# Side-chain swaps in a nanobody against an HPr family phosphocarrier protein

The target was an HPr family phosphocarrier protein from Eubacteriales.

Target sequence: MRQFSYKVNDKLGIHARPANALAKMAKKYECRIELKKGNEGVDMKKMMAMMKLNIHCGEAVQVVLEGADEDKAYSEVSEYFQNNI

Starting nanobody, numbered sequentially: QVQLQESGGGLVQAGGSLRLSCAASGHTSSIKAIGWFRQAPGKEREFVGAIHWNKPLTSYADSVKDRFTISRDNAKNTVYLEMNNLKPEDTAVYYCAAQVRSSVISYSASEYQYWGQGTQVTVSS

All structures and binding changes here were computed predictions, not measurements.

## P to E at position 56

The binder's P56, in CDR2, only grazed target K7. With the starting design as the baseline, the swap greatly raised predicted affinity, and this variant became the working design. The backbone of E56 hydrogen-bonded to K7. Removing proline's ring may have let the loop adjust, and an acid plausibly suited the nearby lysine, although no salt bridge appeared.

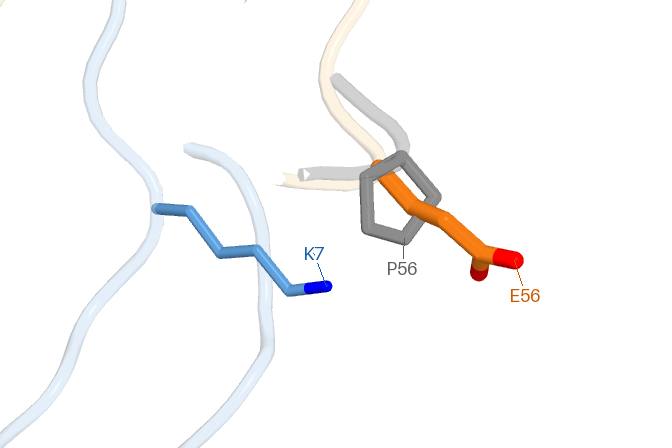
P to E at position 56 beside target K7, with the old side chain gray, the new one orange and target residues blue. Here and below, any dashes link polar atoms that lie close in one sampled model; the text follows the consensus of the predictions, so the two can differ.

## Y to W at position 107

In CDR3, Y107 paired backbones with target Q3, lay against Q3 and F4, and hydrogen-bonded to S5. The variant was predicted to bind much less tightly than the working design. W107 kept those interactions and also reached target Q62, so the contacts did not explain the loss.

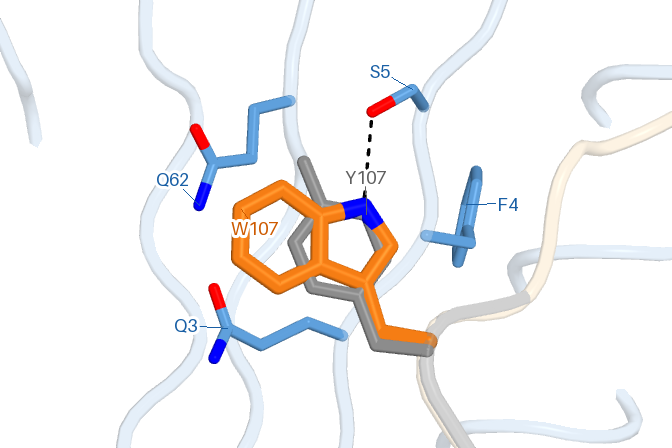
Y to W at position 107, with target Q3, F4, S5 and Q62.

## S to V at position 102

S102, in CDR3, hydrogen-bonded to Q82 on a target helix. Versus the working design, the variant was probably a far weaker binder, by prediction. V102 made no lasting contact, and binder E56, V104 and E111 lost interactions with target K7, S78 and Y74, respectively. The serine hydroxyl may have helped anchor the loop.

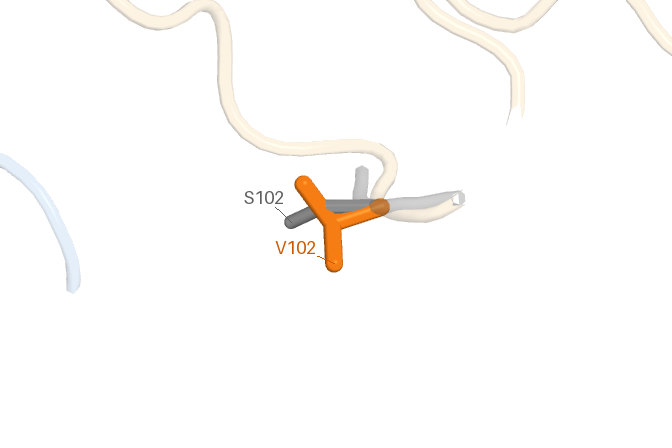
S to V at position 102, with the old binder laid onto the new pose and no target residue close enough to draw.

## E to W at position 56

The binder's E56 bonded through its backbone to target K7. In the modelled complex, the swap sharply reduced affinity. W56 rested against K7 and paired backbones with it, but the binder sat differently. The bulky ring may have favored a poorer docking arrangement.

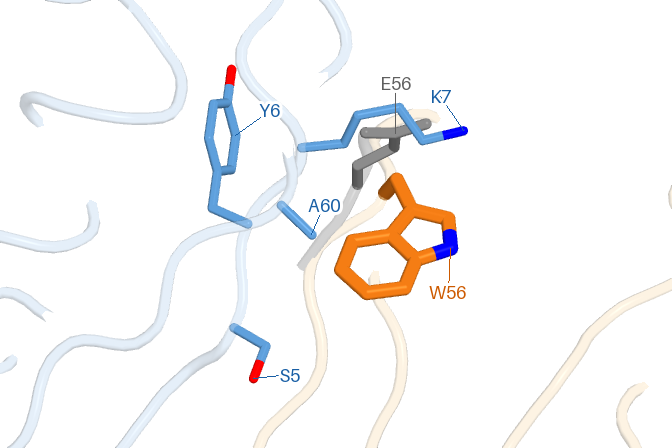
E to W at position 56, with the old binder laid onto the new pose, near target S5, Y6, K7 and A60.

## E to G at position 56, L to F at 57 and S to R at 59

These CDR2 residues met the target's first strand: E56 bonded to K7, L57 leaned on Y6 and K7, and S59 hydrogen-bonded to S5. Relative to the working design, the swaps greatly lowered predicted affinity. The binder could not be placed reliably. Added flexibility or bulk could have been responsible, but no swap was isolated.

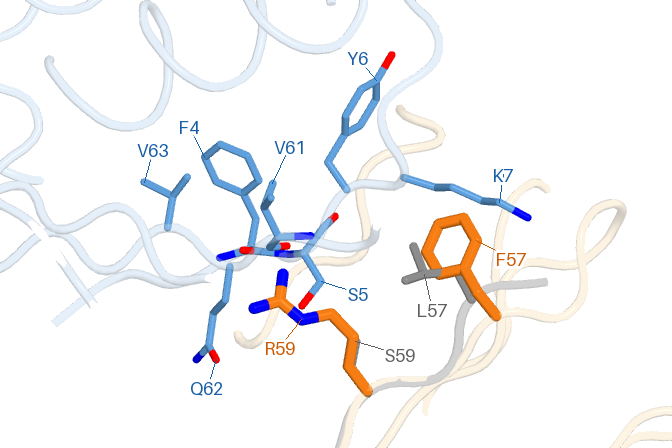
L to F at position 57 and S to R at 59, laid onto the earlier pose, along target F4 to K7 and V61 to V63.

## S to F at position 102

The binder's S102 offered its hydroxyl to target Q82. This variant was expected to bind far less tightly than the working design, and its position on the target was uncertain. Like valine, phenylalanine was larger and lacked a hydroxyl, suggesting that the site preferred a small polar residue.

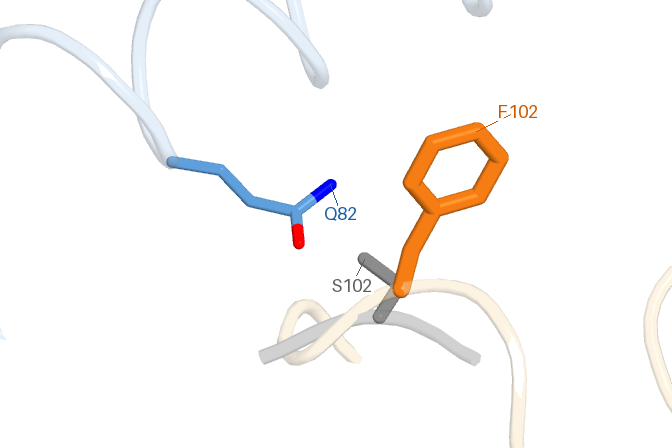
S to F at position 102, with target Q82.

## V to F at position 104

V104, in CDR3, nestled between the target's strand residues F4 and Y6 and helix residue S78. Against the working design, the variant was predicted to be much the weaker binder. F104 additionally touched target Y74 and Q82, while binder S103 gained a hydrogen bond to Q82 and S102 lost its own. The larger ring may have shifted the loop.

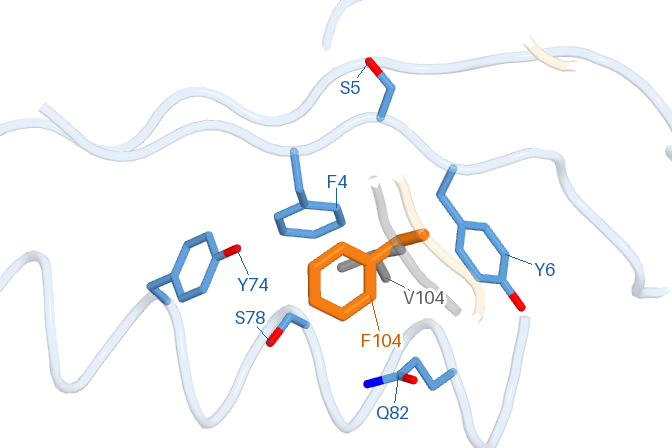
V to F at position 104, among target F4, Y6, Y74, S78 and Q82.

## K to Q at position 55, Y to W at 107 and S to D at 108

The binder's K55 brushed target K7 and N9, Y107 lay along Q3 to S5, and S108 hydrogen-bonded to R2. Together, the swaps strongly enhanced modelled affinity, and all three entered the working design.

D108 lay against target R2, formed a salt bridge with it and hydrogen-bonded to the backbone of Q3. W107 again reached Q62, while Q55 had no persistent contact. Binder S103 gained a hydrogen bond to Q82, and E56 lost its bond to K7. Pairing an acid with R2 was a plausible benefit, as was removing a positive charge near K7, but neither was tested alone. Tryptophan had been unfavorable by itself, so its companions evidently mattered.

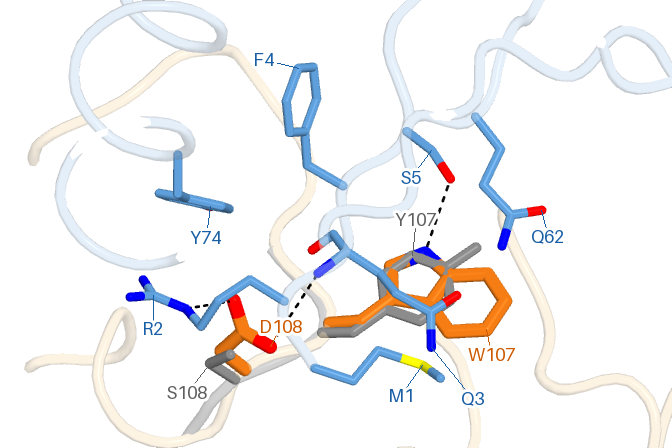
Y to W at position 107 and S to D at 108, with target R2, Q3, F4, S5 and Q62.

## K to R at position 32

K32, in CDR1, had no lasting contact with the target. Taking the new working design as the baseline, the swap lowered predicted affinity. R32 made no lasting contact either, leaving the decline unexplained.

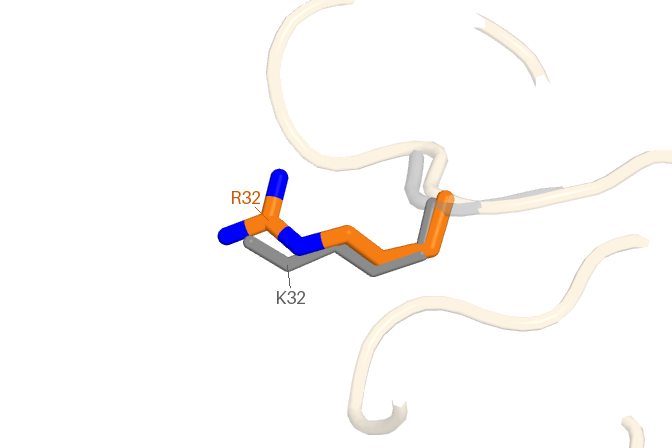
K to R at position 32, with no target residue close enough to draw.

## L to E at position 57, V to Y at 104 and S to R at 106

The binder's L57 covered target S5, Y6 and K7, V104 sat against F4, Y6 and S78, and S106 hydrogen-bonded to Y74. The variant was computed to bind much less tightly than the working design. No dependable complex emerged. A charge replacing leucine, or crowding in CDR3, could each have contributed.

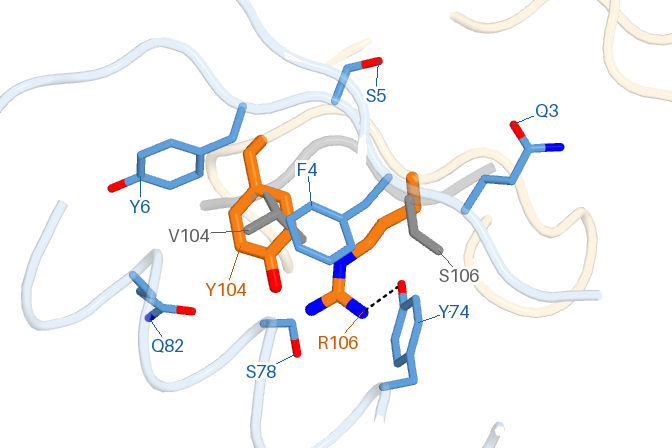
V to Y at position 104 and S to R at 106, near target F4, Y6, Y74, S78 and Q82.

## E to D at position 56, S to G at 103 and W to Y at 107

The binder's E56 skimmed target K7, S103 bonded to Q82 through backbone and side chain, and W107 met Q3, F4, S5 and Q62. Versus the working design, prediction made this the weaker binder. D56 and Y107 kept their predecessors' contacts, but G103 retained only the backbone bond, and binder L57 lost touch with S5. The missing hydroxyl may have mattered, though the swaps could not be separated.

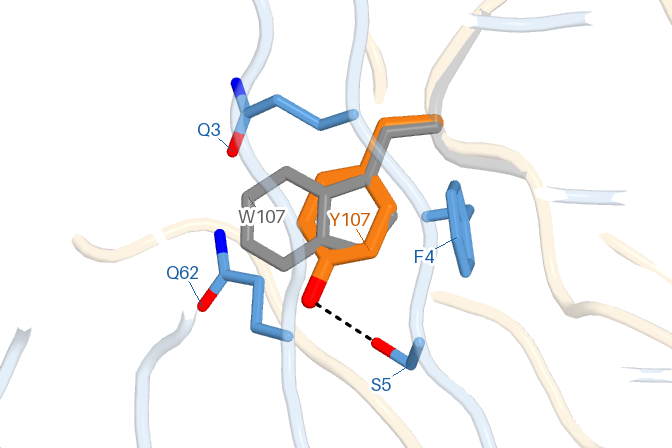
W to Y at position 107, with target Q3, F4, S5 and Q62.

## L to Q at position 57, V to W at 104 and W to T at 107

The binder's L57, V104 and W107 together covered the target strand from Q3 to K7. For the modelled complex, the swaps were strongly affinity-reducing. The docking was uncertain, perhaps because nonpolar surface was lost at 57 and 107 while 104 became too bulky.

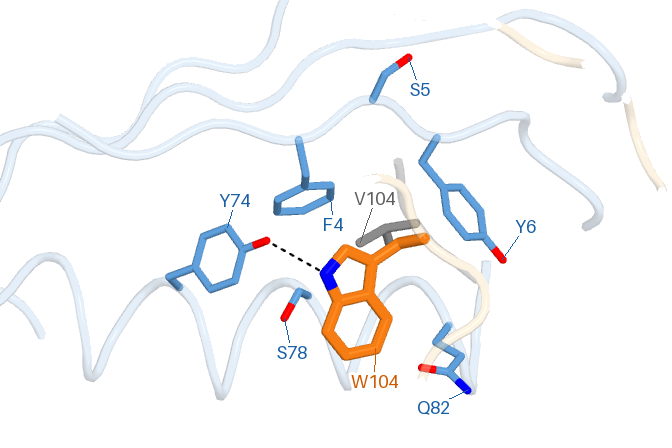
V to W at position 104, among target F4, Y6, Y74, S78 and Q82.

## R to A at position 101, V to M at 104 and E to N at 111

In CDR3, R101 grazed target Q82, V104 touched F4, Y6 and S78, and E111 formed a salt bridge with R2 while resting on Y74. From the working design's baseline, predicted affinity fell steeply. A101 made no stable contact, M104 extended to Q82, and N111 only hydrogen-bonded to Y74. Binder D108 also lost its bond to the Q3 backbone. Losing a salt bridge and lengthening 104 were both plausible causes.

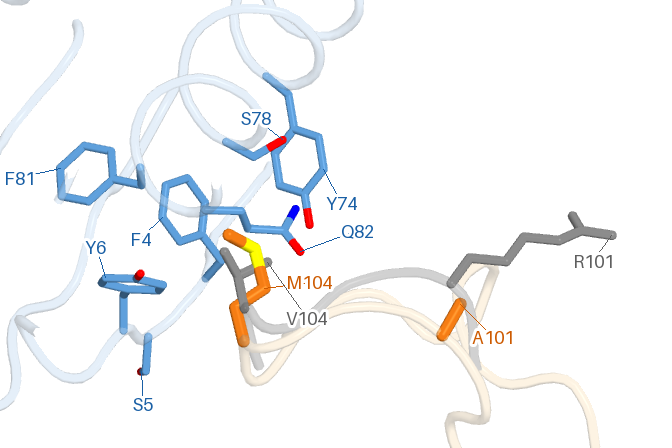
V to M at position 104 and R to A at 101, near target F4, Y6, S78, F81 and Q82.

## L to F at position 57, V to S at 104 and D to S at 108

The binder's L57 lay along target S5 to K7, V104 met F4, Y6 and S78, and D108 engaged R2 and Q3. The variant was predicted to bind far more loosely than the working design. F57 added target A60, but S104 touched only Y6, S108 kept just a hydrogen bond to R2, and binder S103 lost its side-chain bond to Q82. Reduced packing and lost charge pairing probably outweighed any gain.

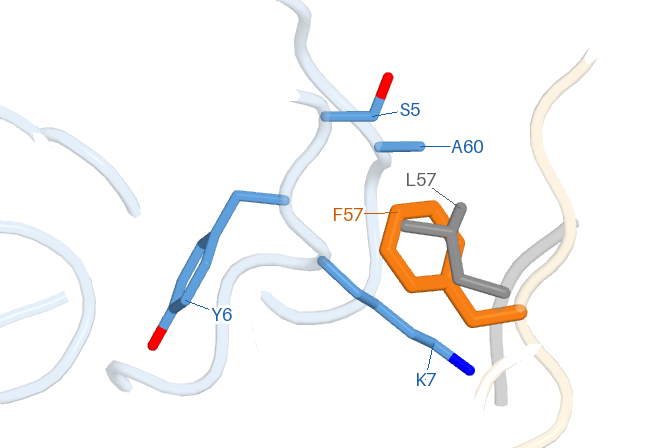
L to F at position 57, with target S5, Y6, K7 and A60.

## V to L at position 104, I to T at 105 and D to S at 108

The binder's V104 contacted target F4, Y6 and S78, I105 paired backbones with S5, and D108 engaged R2 and Q3. Beside the working design, the variant was expected to be a much weaker binder. L104 reached Q82 and T105 kept the backbone pairing, while S108 still bonded to R2 but lost the salt bridge and the Q3 bond. Target K7 now touched binder Q55 instead of L57. The missing acid may have contributed, as may leucine's different shape.

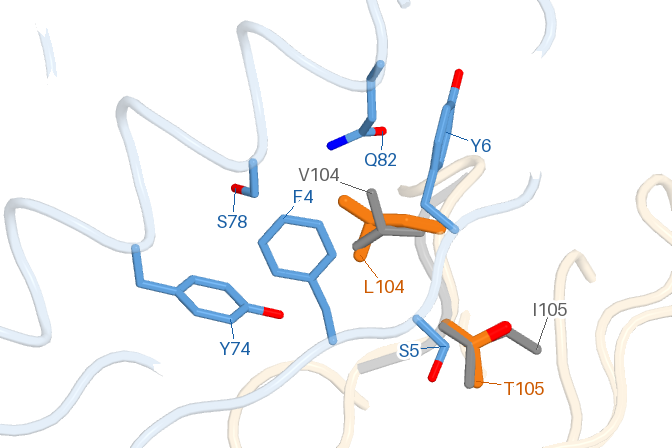
V to L at position 104 and I to T at 105, near target F4, S5, Y6, S78 and Q82.

## V to H at position 104, W to Y at 107 and S to Q at 110

The binder's V104 sat between the target's strand and helix, W107 met Q3 to S5 and Q62, and S110 just brushed R2. In the computed complex, these swaps greatly reduced affinity. No trustworthy placement was found. A polar ring at 104 may have fitted poorly, although its effect was not isolated.

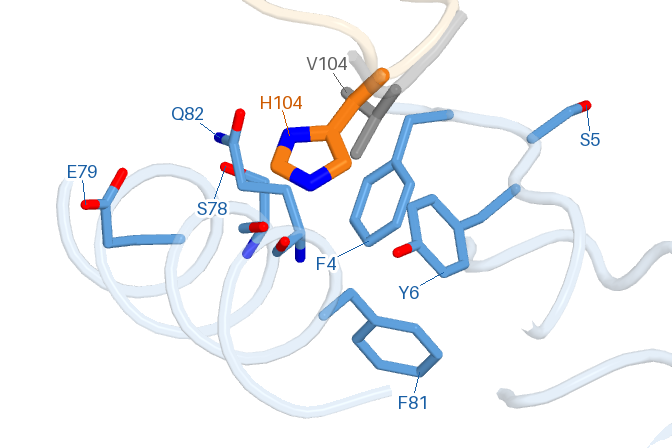
V to H at position 104, laid onto the earlier pose, near target F4, Y6, S78 and Q82.

## V to Q at position 104

The binder's V104 presented a compact nonpolar surface to target F4, Y6 and S78. With the working design as the baseline, the swap greatly lowered predicted affinity. Q104 kept those contacts, reached Q82 and hydrogen-bonded to the S78 backbone. However, binder S103 lost its bonds to Q82, and L57 left K7. As with phenylalanine, a longer side chain seemed to gain contacts at its neighbors' expense.

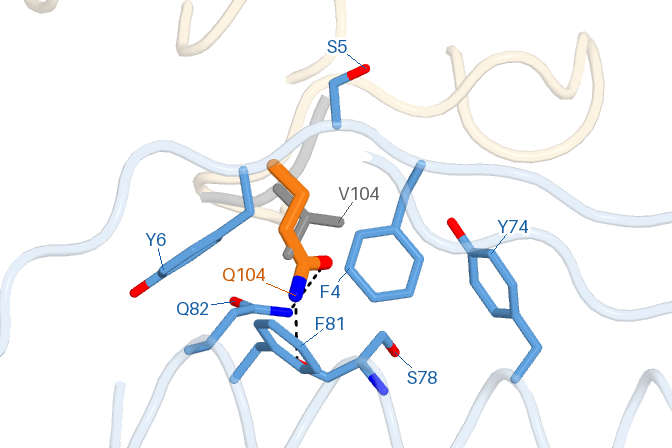
V to Q at position 104, among target F4, Y6, S78, F81 and Q82.

## I to N at position 105

The binder's I105 paired backbones with target S5. The variant was modelled as binding much less tightly than the working design, and its docking was unreliable. Asparagine could in principle make the same backbone bond, so isoleucine's branched, nonpolar side chain may have been holding the loop in a strand-like shape.

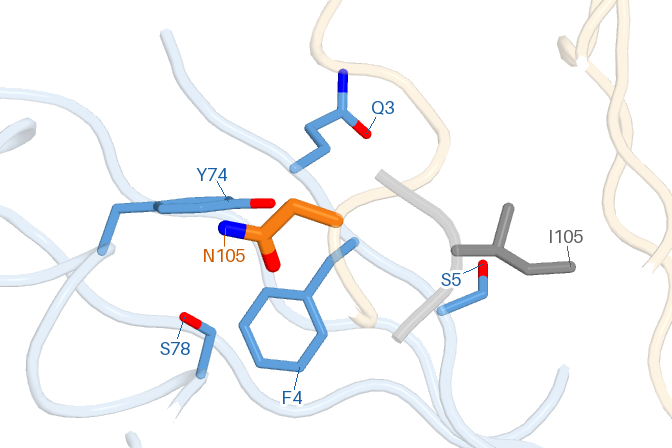
I to N at position 105, laid onto the earlier pose, near target Q3, F4, S5, Y74 and S78.

## R to K at position 101, I to L at 105 and D to P at 108

The binder's R101 skimmed target Q82, I105 bonded to the S5 backbone, and D108 engaged R2 and Q3. Versus the working design, this was predicted to be a far weaker binder. K101 had no lasting contact, and L105 kept its bond while also touching S5. P108 rested on R2 and Y74 without the salt bridge or Q3 bond. Binder L57 lost K7, and S103 lost its side-chain bond to Q82. Removing the acid was a likely contributor, though it was not tested alone.

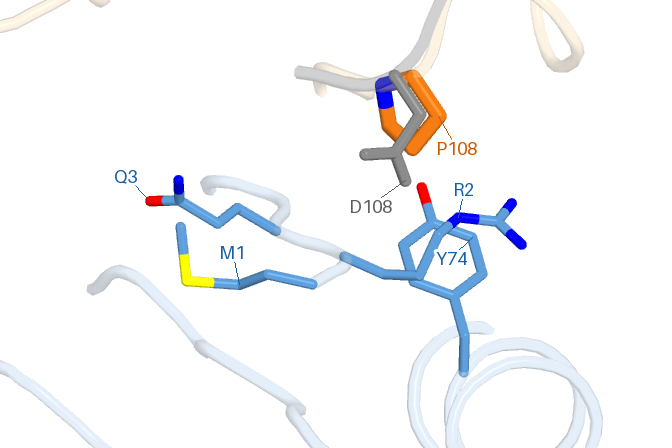
D to P at position 108, with target M1, R2, Q3 and Y74.

## The final design and what the target favored

The best design carried K to Q at position 55, P to E at 56, Y to W at 107 and S to D at 108. Its interface was confidently modelled, and its predicted affinity was far above the starting design's.

Final sequence: QVQLQESGGGLVQAGGSLRLSCAASGHTSSIKAIGWFRQAPGKEREFVGAIHWNQELTSYADSVKDRFTISRDNAKNTVYLEMNNLKPEDTAVYYCAAQVRSSVISWDASEYQYWGQGTQVTVSS

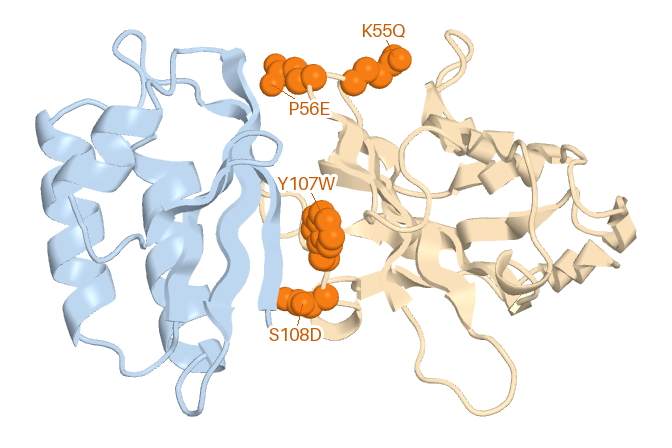
The final complex, with the target pale blue, the binder pale orange and the changed side chains as orange spheres.

The predictions favored a CDR3 that paired with the target's first strand, through the backbones of I105 with S5 and W107 with Q3. Nonpolar isoleucine suited 105, and an aromatic suited 107, although tryptophan was favored only alongside the swaps at 55 and 108. Compact valine at 104 fitted against target F4, Y6 and S78, and every variant replacing it fared much worse.

Around this core, the predictions favored acids at binder positions 108 and 111 facing target R2, and small hydroxyl-bearing residues at 102 and 103 facing Q82. Serines at 106 and 59 bonded to target Y74 and S5, and L57 covered S5 to K7, though these positions were never varied alone. At 56, glutamate was preferred to proline or tryptophan.

The predictions argued against larger or polar residues at 104, nonpolar ones at 102, asparagine at 105, and combinations that removed an acid near target R2. They also cautioned against adding bulk merely to touch more of the target.